The target is a DUF1617 family protein from Lactobacillaceae. Its binding site combines a helical face, where hydrophobic patches lie among charged side chains, with the exposed edge of a short strand.

Target sequence: MKFTLENQYLNGVVELMQRMPLAGYQSMARTRFIRVLKNPVQELADANKDLLNEFGQKDSDGEPVIEDGNYKLKPDKIQAYRDSYEKLMNESAEIDKGTYTRHKEDVQDILKHCDLKLSGNEATIYAALCDALDVNFDEKEGK

Starting binder, a 64-residue minibinder: NPPPDEVPDLSPYFKYLFMVIENDLTLGEIIKLLEEIKEEAEKQGMKKIAELLEELIKRFKESQ

A model of the two together, with the target as the first chain:
């Protein structure tokens, strides 16, 4: 399966795909697609942690200052972090992973027939995934 | 609004999420596991992670 997706949509796509009410073969296709996204999501998390380590405060031992699970940024680096994070989120993950022969088509069918009521943000994520996978809503079965 | 100089590390949230969703579990089984993980996150003081898990569990229950 080969496609690109902006990093900003990766996490929302995983959550959206999991909450779709699917059974049997379609549930299997959804689960295997979620597995395709595991490494891109981990790579994004690692890249952001590198930014947090670069722009974050350090304690006297050189370890990151973390309060209640939050990195504390250096005051003069807050905007630099935001600019780098925005750039990171606008970059695309390039996904090229062997799965099964018709996996892309199966995921396209799942998306094409999605009955979920989507919020504004979820609708944006859904549209981005449909674009990334070349889903065609008006395709005719014609000769 | 979060303080401008504080950024959550969301890596544990996605690690937990993939641990339960990358297998072929039923939605009910996933919800049960996420509730257990949320309780552990609360015990460890991971307030933001526990909040995200609670919101996710709520959305998944709406899909049952």

All structures and binding effects here come from computation, not measurement. Each variant is made from the best design so far and compared with it, and substitutions always refer to the binder.

Binder Phe60, in helix 3, rests against target Gln18 and Arg19. What does F60L do to the strength of the complex?

Prediction: It weakens it. The variant cannot be placed reliably on the target, so its contacts are unknown. Leucine may cover these long polar side chains less well than a flat ring. Phe60 stays.

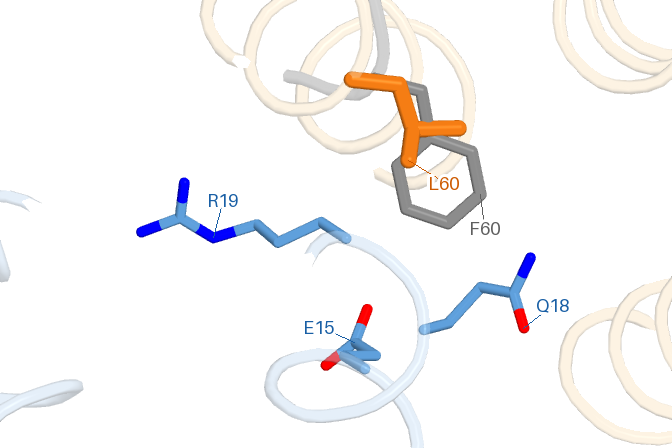
F60L, with the old side chain in gray, the new one in orange and target Glu15, Gln18 and Arg19 in blue. These views use one predicted model apiece and draw its polar contacts as dashes; some don't hold up in repeat predictions, and the text doesn't count them.

Val7, in the binder's strand, pairs its backbone with target Tyr71 and touches Leu52, Leu73 and Tyr81. Does V7A outperform the best design so far at binding?

Prediction: Yes, it outperforms. Ala7 keeps the pairing and the Tyr81 contact. Binder Pro4 and Glu6 gain backbone hydrogen bonds to target Arg82, although binder Asp9 loses its bond to target Gly69. A smaller side chain may let the strand settle more comfortably. V7A is carried forward.

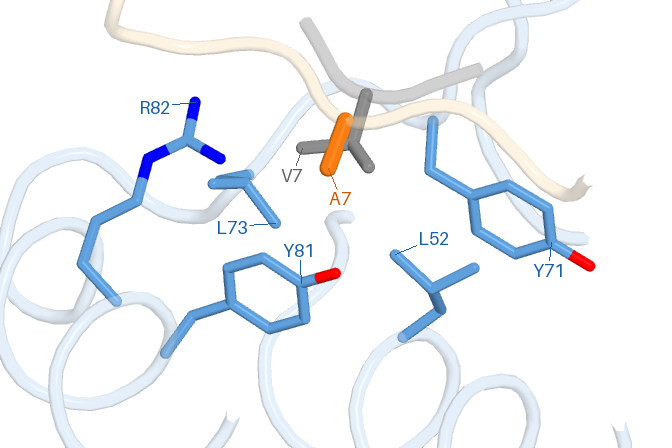
V7A beside target Leu52, Tyr71, Leu73, Tyr81 and Arg82.

Binder Tyr13, in helix 1, hydrogen-bonds to target Glu15. What is the expected effect of Y13F on binding?

Prediction: It is expected to diminish binding. Phe13 holds no lasting contact with the target. Only the hydroxyl is removed, so its bond to the carboxylate probably matters. Tyr13 stays.

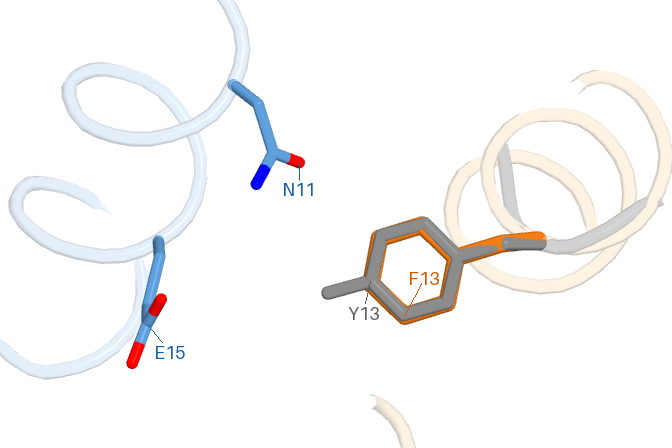
Y13F beside target Asn11 and Glu15.

Binder Phe18, in helix 1, lies against target Val14, Ile34, Leu37, Lys38 and Val41. Is binding enhanced by F18I?

Prediction: Yes, enhanced. Ile18 touches target Val41 and Gln42, while binder Tyr13 and Phe14 reach target Asn11 and Leu44, respectively. Binder Asp9 regains its backbone bond to target Gly69 but loses a salt bridge to Lys49. Removing the bulky ring may let the whole helix sit better. F18I is carried forward.

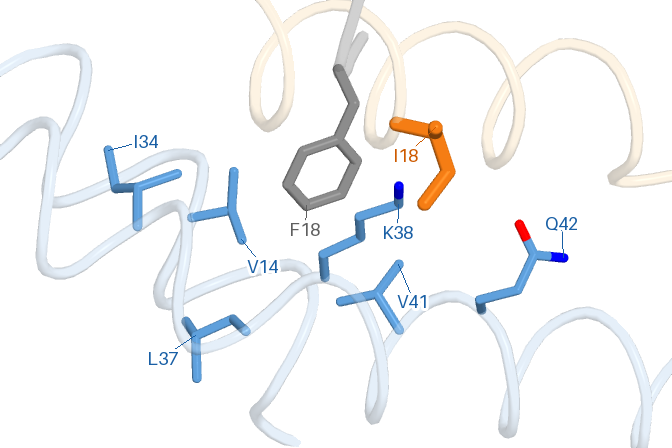
F18I beside target Val14, Ile34, Leu37, Lys38, Val41 and Gln42.

Binder Ala7 contacts target Tyr71 and Tyr81. In helix 3, binder Arg59 forms a salt bridge with target Glu122, and binder Phe60 covers target Gln18 and Arg19. Do A7L, R59L and F60A together leave affinity intact?

Prediction: No, affinity drops. Leu7 adds contacts with target Leu52 and Leu73, Leu59 touches Arg19 but cannot form the salt bridge, and Ala60 loses hold of the target. The earlier F60L result makes the missing ring a plausible cause, though any of the three could contribute. None is kept.

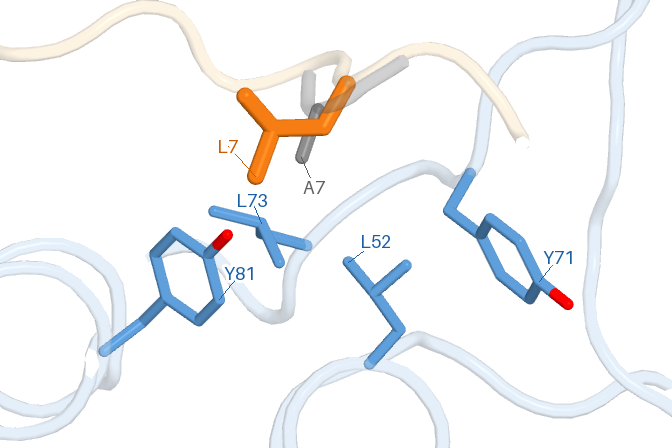
A7L beside target Leu52, Tyr71, Leu73 and Tyr81.

In binder helix 2, Leu27 grazes target Gln18, while Leu34 has no stable target contact. What do L27I and L34A do to the strength of the complex?

Prediction: They strengthen it. Neither new side chain engages the target any further. Elsewhere, binder Arg59 gains a salt bridge to target Glu15, and binder Ile21 leaves target Arg35. The binder's helices may have repacked, but neither substitution can be singled out. Both are carried forward.

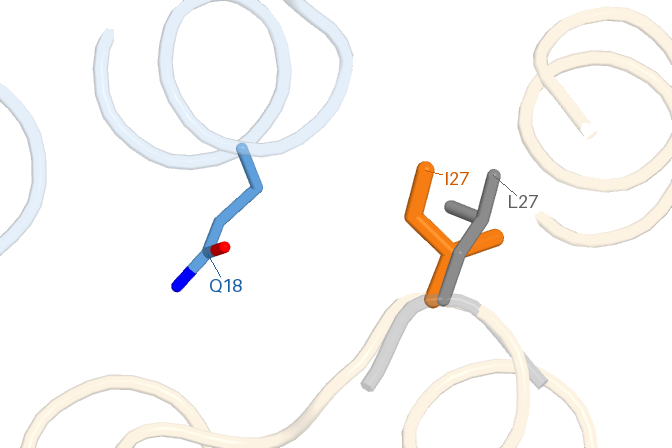
L27I beside target Gln18.

Glu6, in the binder's strand, hydrogen-bonds to target Asn70 and forms a salt bridge with Lys72, despite lying near Glu67. Binder loop residue Leu25 brushes target Gln18. Does the variant with E6S and L25H outperform the best design so far?

Prediction: No, it underperforms by a wide margin. Ser6 only skims the target strand, and His25 finds no steady partner. Serine is short and uncharged, so the lost salt bridge is a likely factor, although L25H may share responsibility. Both are dropped.

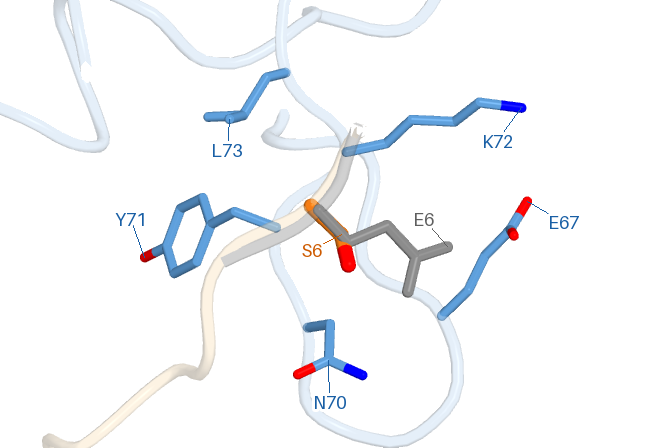
E6S beside target Glu67, Asn70, Tyr71, Lys72 and Leu73.

Binder Leu17, in helix 1, touches target Asn11, Val14 and Val41. The binder's terminal Asn1 and helix 3 residue Leu53 lack regular target contacts. What is the expected effect of N1S, L17S and L53M?

Prediction: They are expected to enhance binding. Ser17 hydrogen-bonds to target Asn11, and binder Phe14, Tyr16 and Ile18 gain contacts with target Asn11, Glu15 and Lys38, respectively, while some other helix 1 contacts lapse. This suggests a small adjustment of the helix, without showing which substitution helps. All three are carried forward.

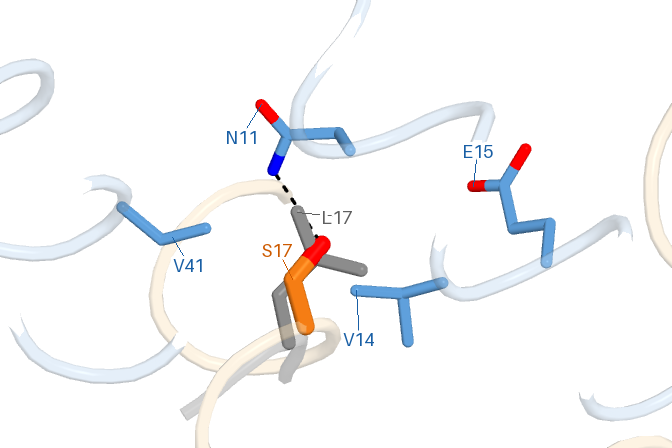
L17S beside target Asn11, Val14, Glu15 and Val41.

Binder Asp24, in the loop after helix 1, hydrogen-bonds to target Gln18 and Thr31. Is binding enhanced by D24G?

Prediction: No, essentially unaltered. Gly24 merely brushes those residues, and binder Ile21 gains a contact with target Val41. The lost bonds may be worth little more than bonds to water. Asp24 stays.

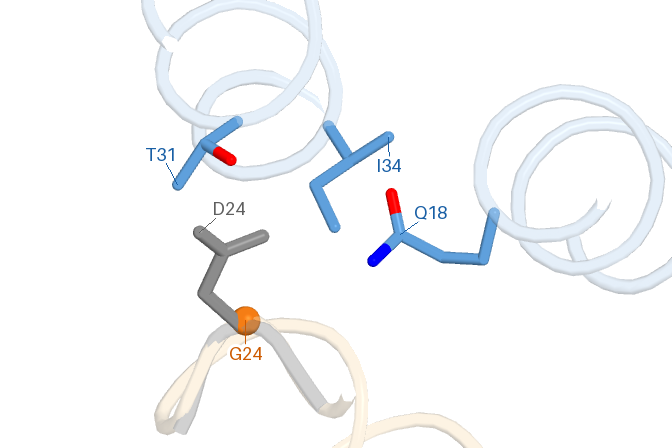
D24G beside target Gln18, Thr31 and Ile34.

Binder Glu54, in helix 3, has no steady partner on the target. Does E54Q leave affinity intact?

Prediction: Yes, affinity is intact. Gln54 also stays out of the interface, which probably explains why removing the charge matters little. The substitution is not kept.

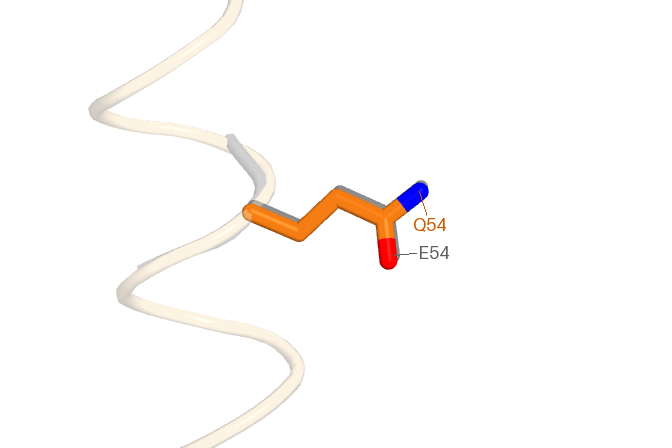
E54Q, with no target residue close enough to draw.

Binder Ser17 hydrogen-bonds to target Asn11, while binder Lys48, in helix 3, lies outside the interface. What do S17L and K48Y do to the strength of the complex?

Prediction: Nothing notable. Leu17 exchanges the hydrogen bond for packing against target Asn11, Val14 and Glu15, and Tyr48 makes no lasting contact. The exchange may be roughly even, which cautions against crediting serine alone for the earlier gain. Neither is kept.

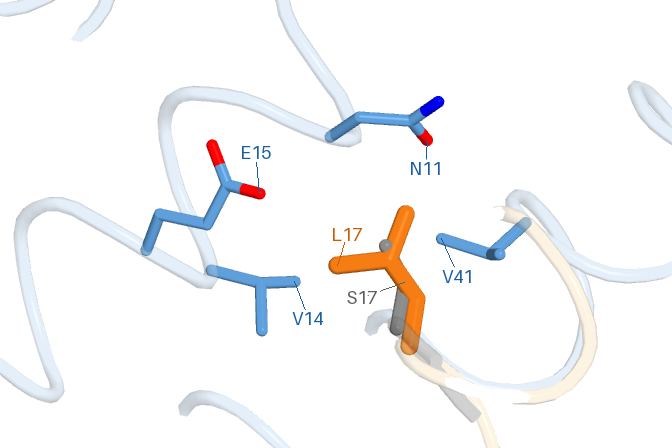
S17L beside target Asn11, Val14, Glu15 and Val41.

Binder Ser11, in helix 1, and Glu55, in helix 3, lack stable target contacts, and binder Glu62 grazes target Arg19. Does the variant with S11E, E55S and E62A outperform the best design so far?

Prediction: No, they perform alike. Glu11 just reaches target Ala45, while Ser55 and Ala62 find no partner. These positions seem too peripheral for their charges to matter much. None is kept.

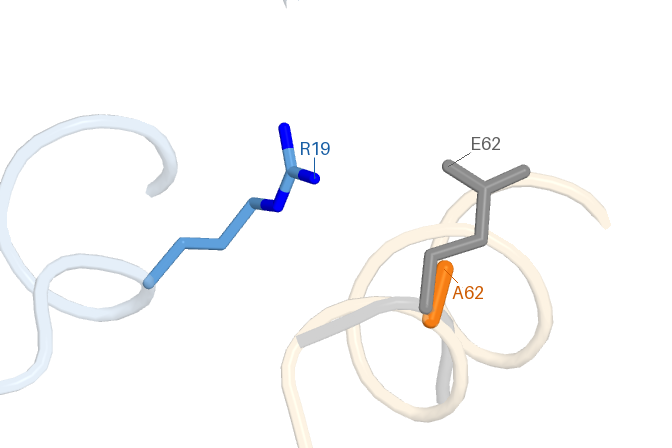
E62A beside target Arg19.

Binder Gln44, in helix 2, has only a glancing contact with target Asp68. What is the expected effect of Q44K?

Prediction: It is expected to have no effect. Lys44 remains just as loosely associated and forms no salt bridge. Opposite charges probably need a closer, steadier approach to help. Gln44 stays.

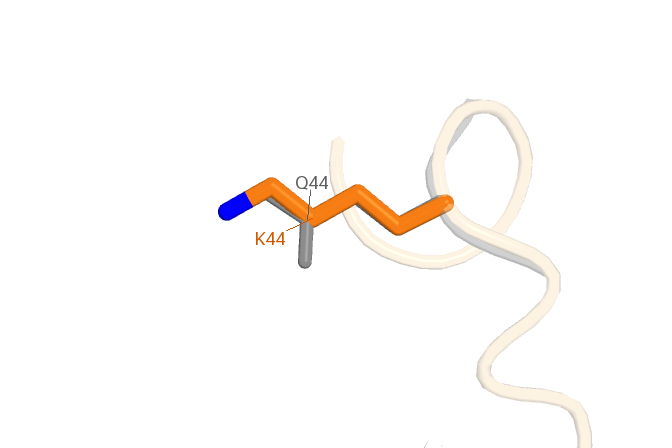
Q44K, with no target residue close enough to draw.

Binder Ser11 has no regular contact with the target. Is binding enhanced by S11E alone?

Prediction: No, essentially unaltered. Glu11 again skims target Ala45, whose methyl group presumably offers a carboxylate little. Ser11 stays.

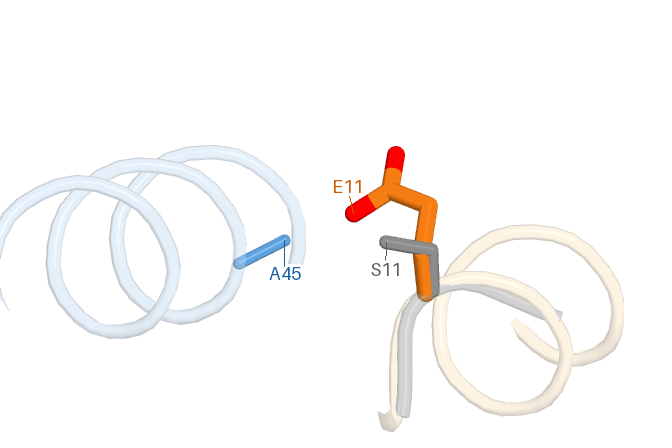
S11E beside target Ala45.

Binder Asp9, in the loop after the strand, shares a backbone hydrogen bond with target Gly69 and leans on Tyr71. Does D9L leave affinity intact?

Prediction: No, affinity drops sharply. Leu9 loses both contacts, and the hydrogen bonds from binder Asp5 to target Leu73 and from binder Glu6 to target Asn70 also disappear. Aspartate may support a loop shape that aligns the whole strand, which would explain how a side-chain change breaks backbone bonds. Asp9 stays.

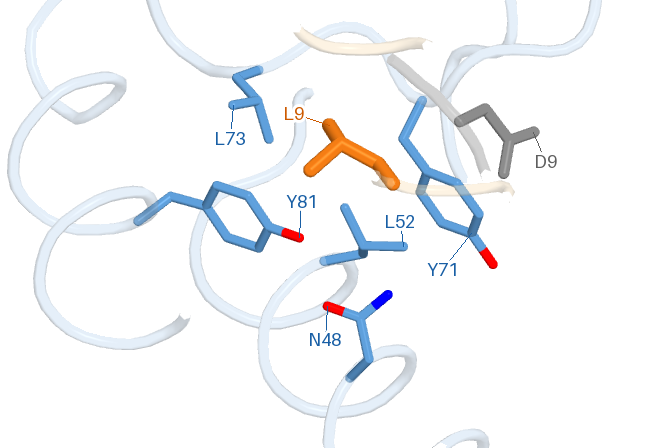
D9L, with the old binder laid onto the new pose, beside target Asn48, Leu52, Tyr71, Leu73 and Tyr81.

Pro3, in the binder's opening loop, brushes target Arg82. Binder Lys15 and Lys32, in helices 1 and 2, lack steady target contacts. What do P3G, K15A and K32E do to the strength of the complex?

Prediction: Nothing notable. None of the new residues holds on to the target. Binder Glu6 loses its hydrogen bond to target Asn70, suggesting that this bond alone is dispensable. None is kept.

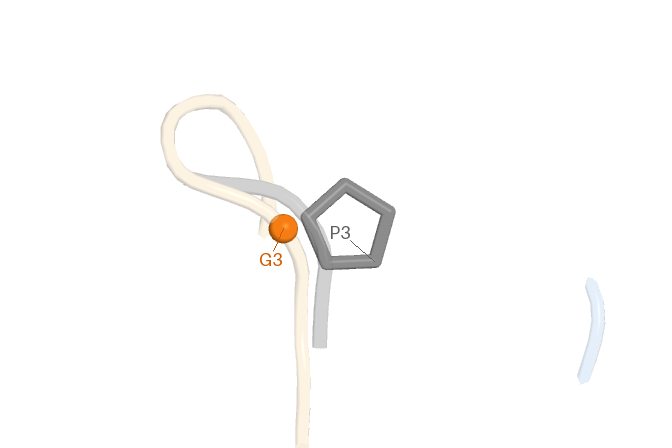
P3G, with no target residue close enough to draw.

Binder Glu6 bonds with target Asn70 and Lys72; binder Phe14, in helix 1, covers target Asn11, Leu44 and Ala45; and binder Ile27 touches target Arg19. Does the variant with E6I, F14I and I27Q outperform the best design so far?

Prediction: No, it underperforms. Ile6 retains only packing against Asn70, and Ile14 reaches only Ala45. Gln27 hydrogen-bonds to the backbone of target Gln18 and Arg19, but binder Tyr13 loses its bond to target Glu15. The losses probably outweigh the new bonds, though their separate costs are unknown. All three are dropped.

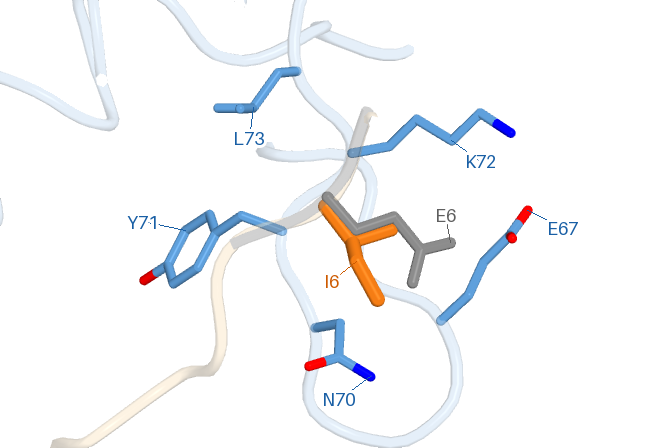
E6I beside target Glu67, Asn70, Tyr71, Lys72 and Leu73.

Binder Lys48 makes no lasting target contact. What is the expected effect of K48Y alone?

Prediction: It is expected to have no effect. Tyr48 also sits outside the interface, so it probably masked no large effect of S17L when the two were paired. Lys48 stays.

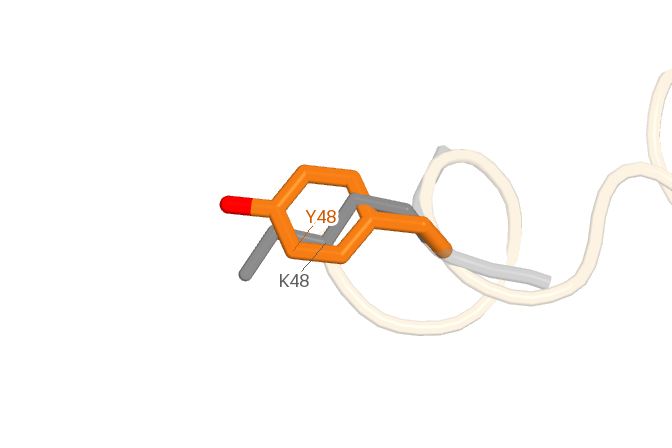
K48Y, with no target residue close enough to draw.

Binder Ser17 bonds to target Asn11, while binder Ile49, in helix 3, has no stable target contact. Is binding enhanced by S17L with I49M?

Prediction: No, diminished. Leu17 touches target Asn11, Val14, Glu15 and Val41, and Met49 stays off the target. The contacts do not explain the decline. Since S17L is tolerated alongside K48Y, I49M may disturb the binder's own packing, alone or together with Leu17. Neither is kept.

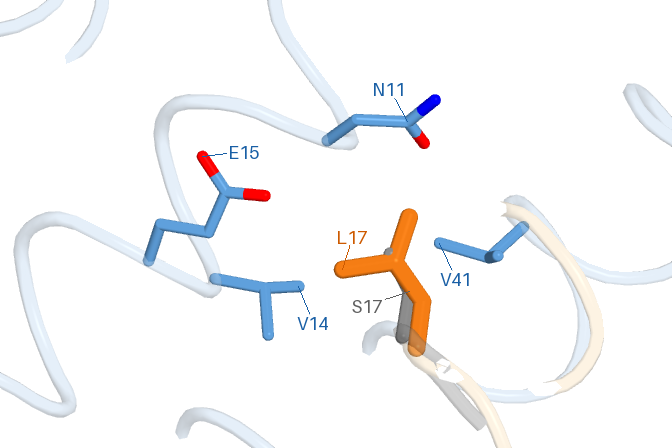
S17L beside target Asn11, Val14, Glu15 and Val41.

The best design overall carries N1S, V7A, L17S, F18I, L27I, L34A and L53M. It is predicted to bind far better than the starting binder, with a confidently modelled interface.

Final sequence: SPPPDEAPDLSPYFKYSIMVIENDLTIGEIIKLAEEIKEEAEKQGMKKIAELMEELIKRFKESQ

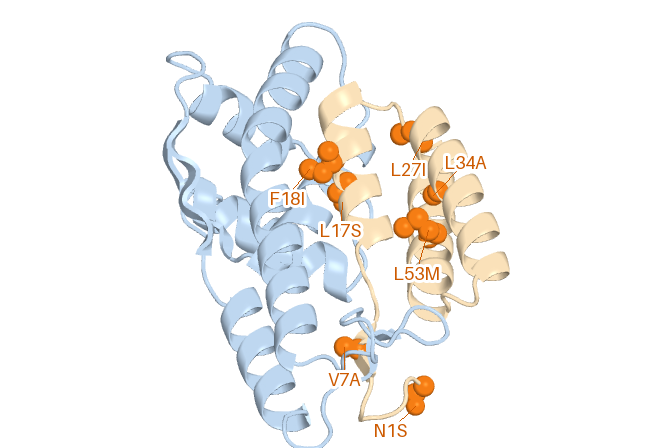
The final complex, with the target in pale blue, the binder in pale orange and side chains that differ from the start as orange spheres.

The predictions favor a binder that engages both parts of the site. Along the strand edge, binder Asp5, Ala7 and Asp9 make backbone hydrogen bonds with target Leu73, Tyr71 and Gly69. The preferred side chains here are glutamate at position 6, facing target Lys72, a small alanine at 7 and aspartate at 9.

On the helical face, the predictions favor tyrosine at binder position 13 to bond with target Glu15, isoleucine over phenylalanine at 18, beside target Lys38 and Val41, and an aromatic ring at 60, across target Gln18 and Arg19. Support for binder Phe14, Ile27 and Ala34, like that for Glu6, comes only from combined substitutions, and position 17 appears to accept serine or leucine.

The changes to avoid are leucine at binder position 9, loss of the Tyr13 hydroxyl or the Phe60 ring, and probably loss of the Glu6 charge. Altering charges at the rim of the interface or outside it brings no predicted gain.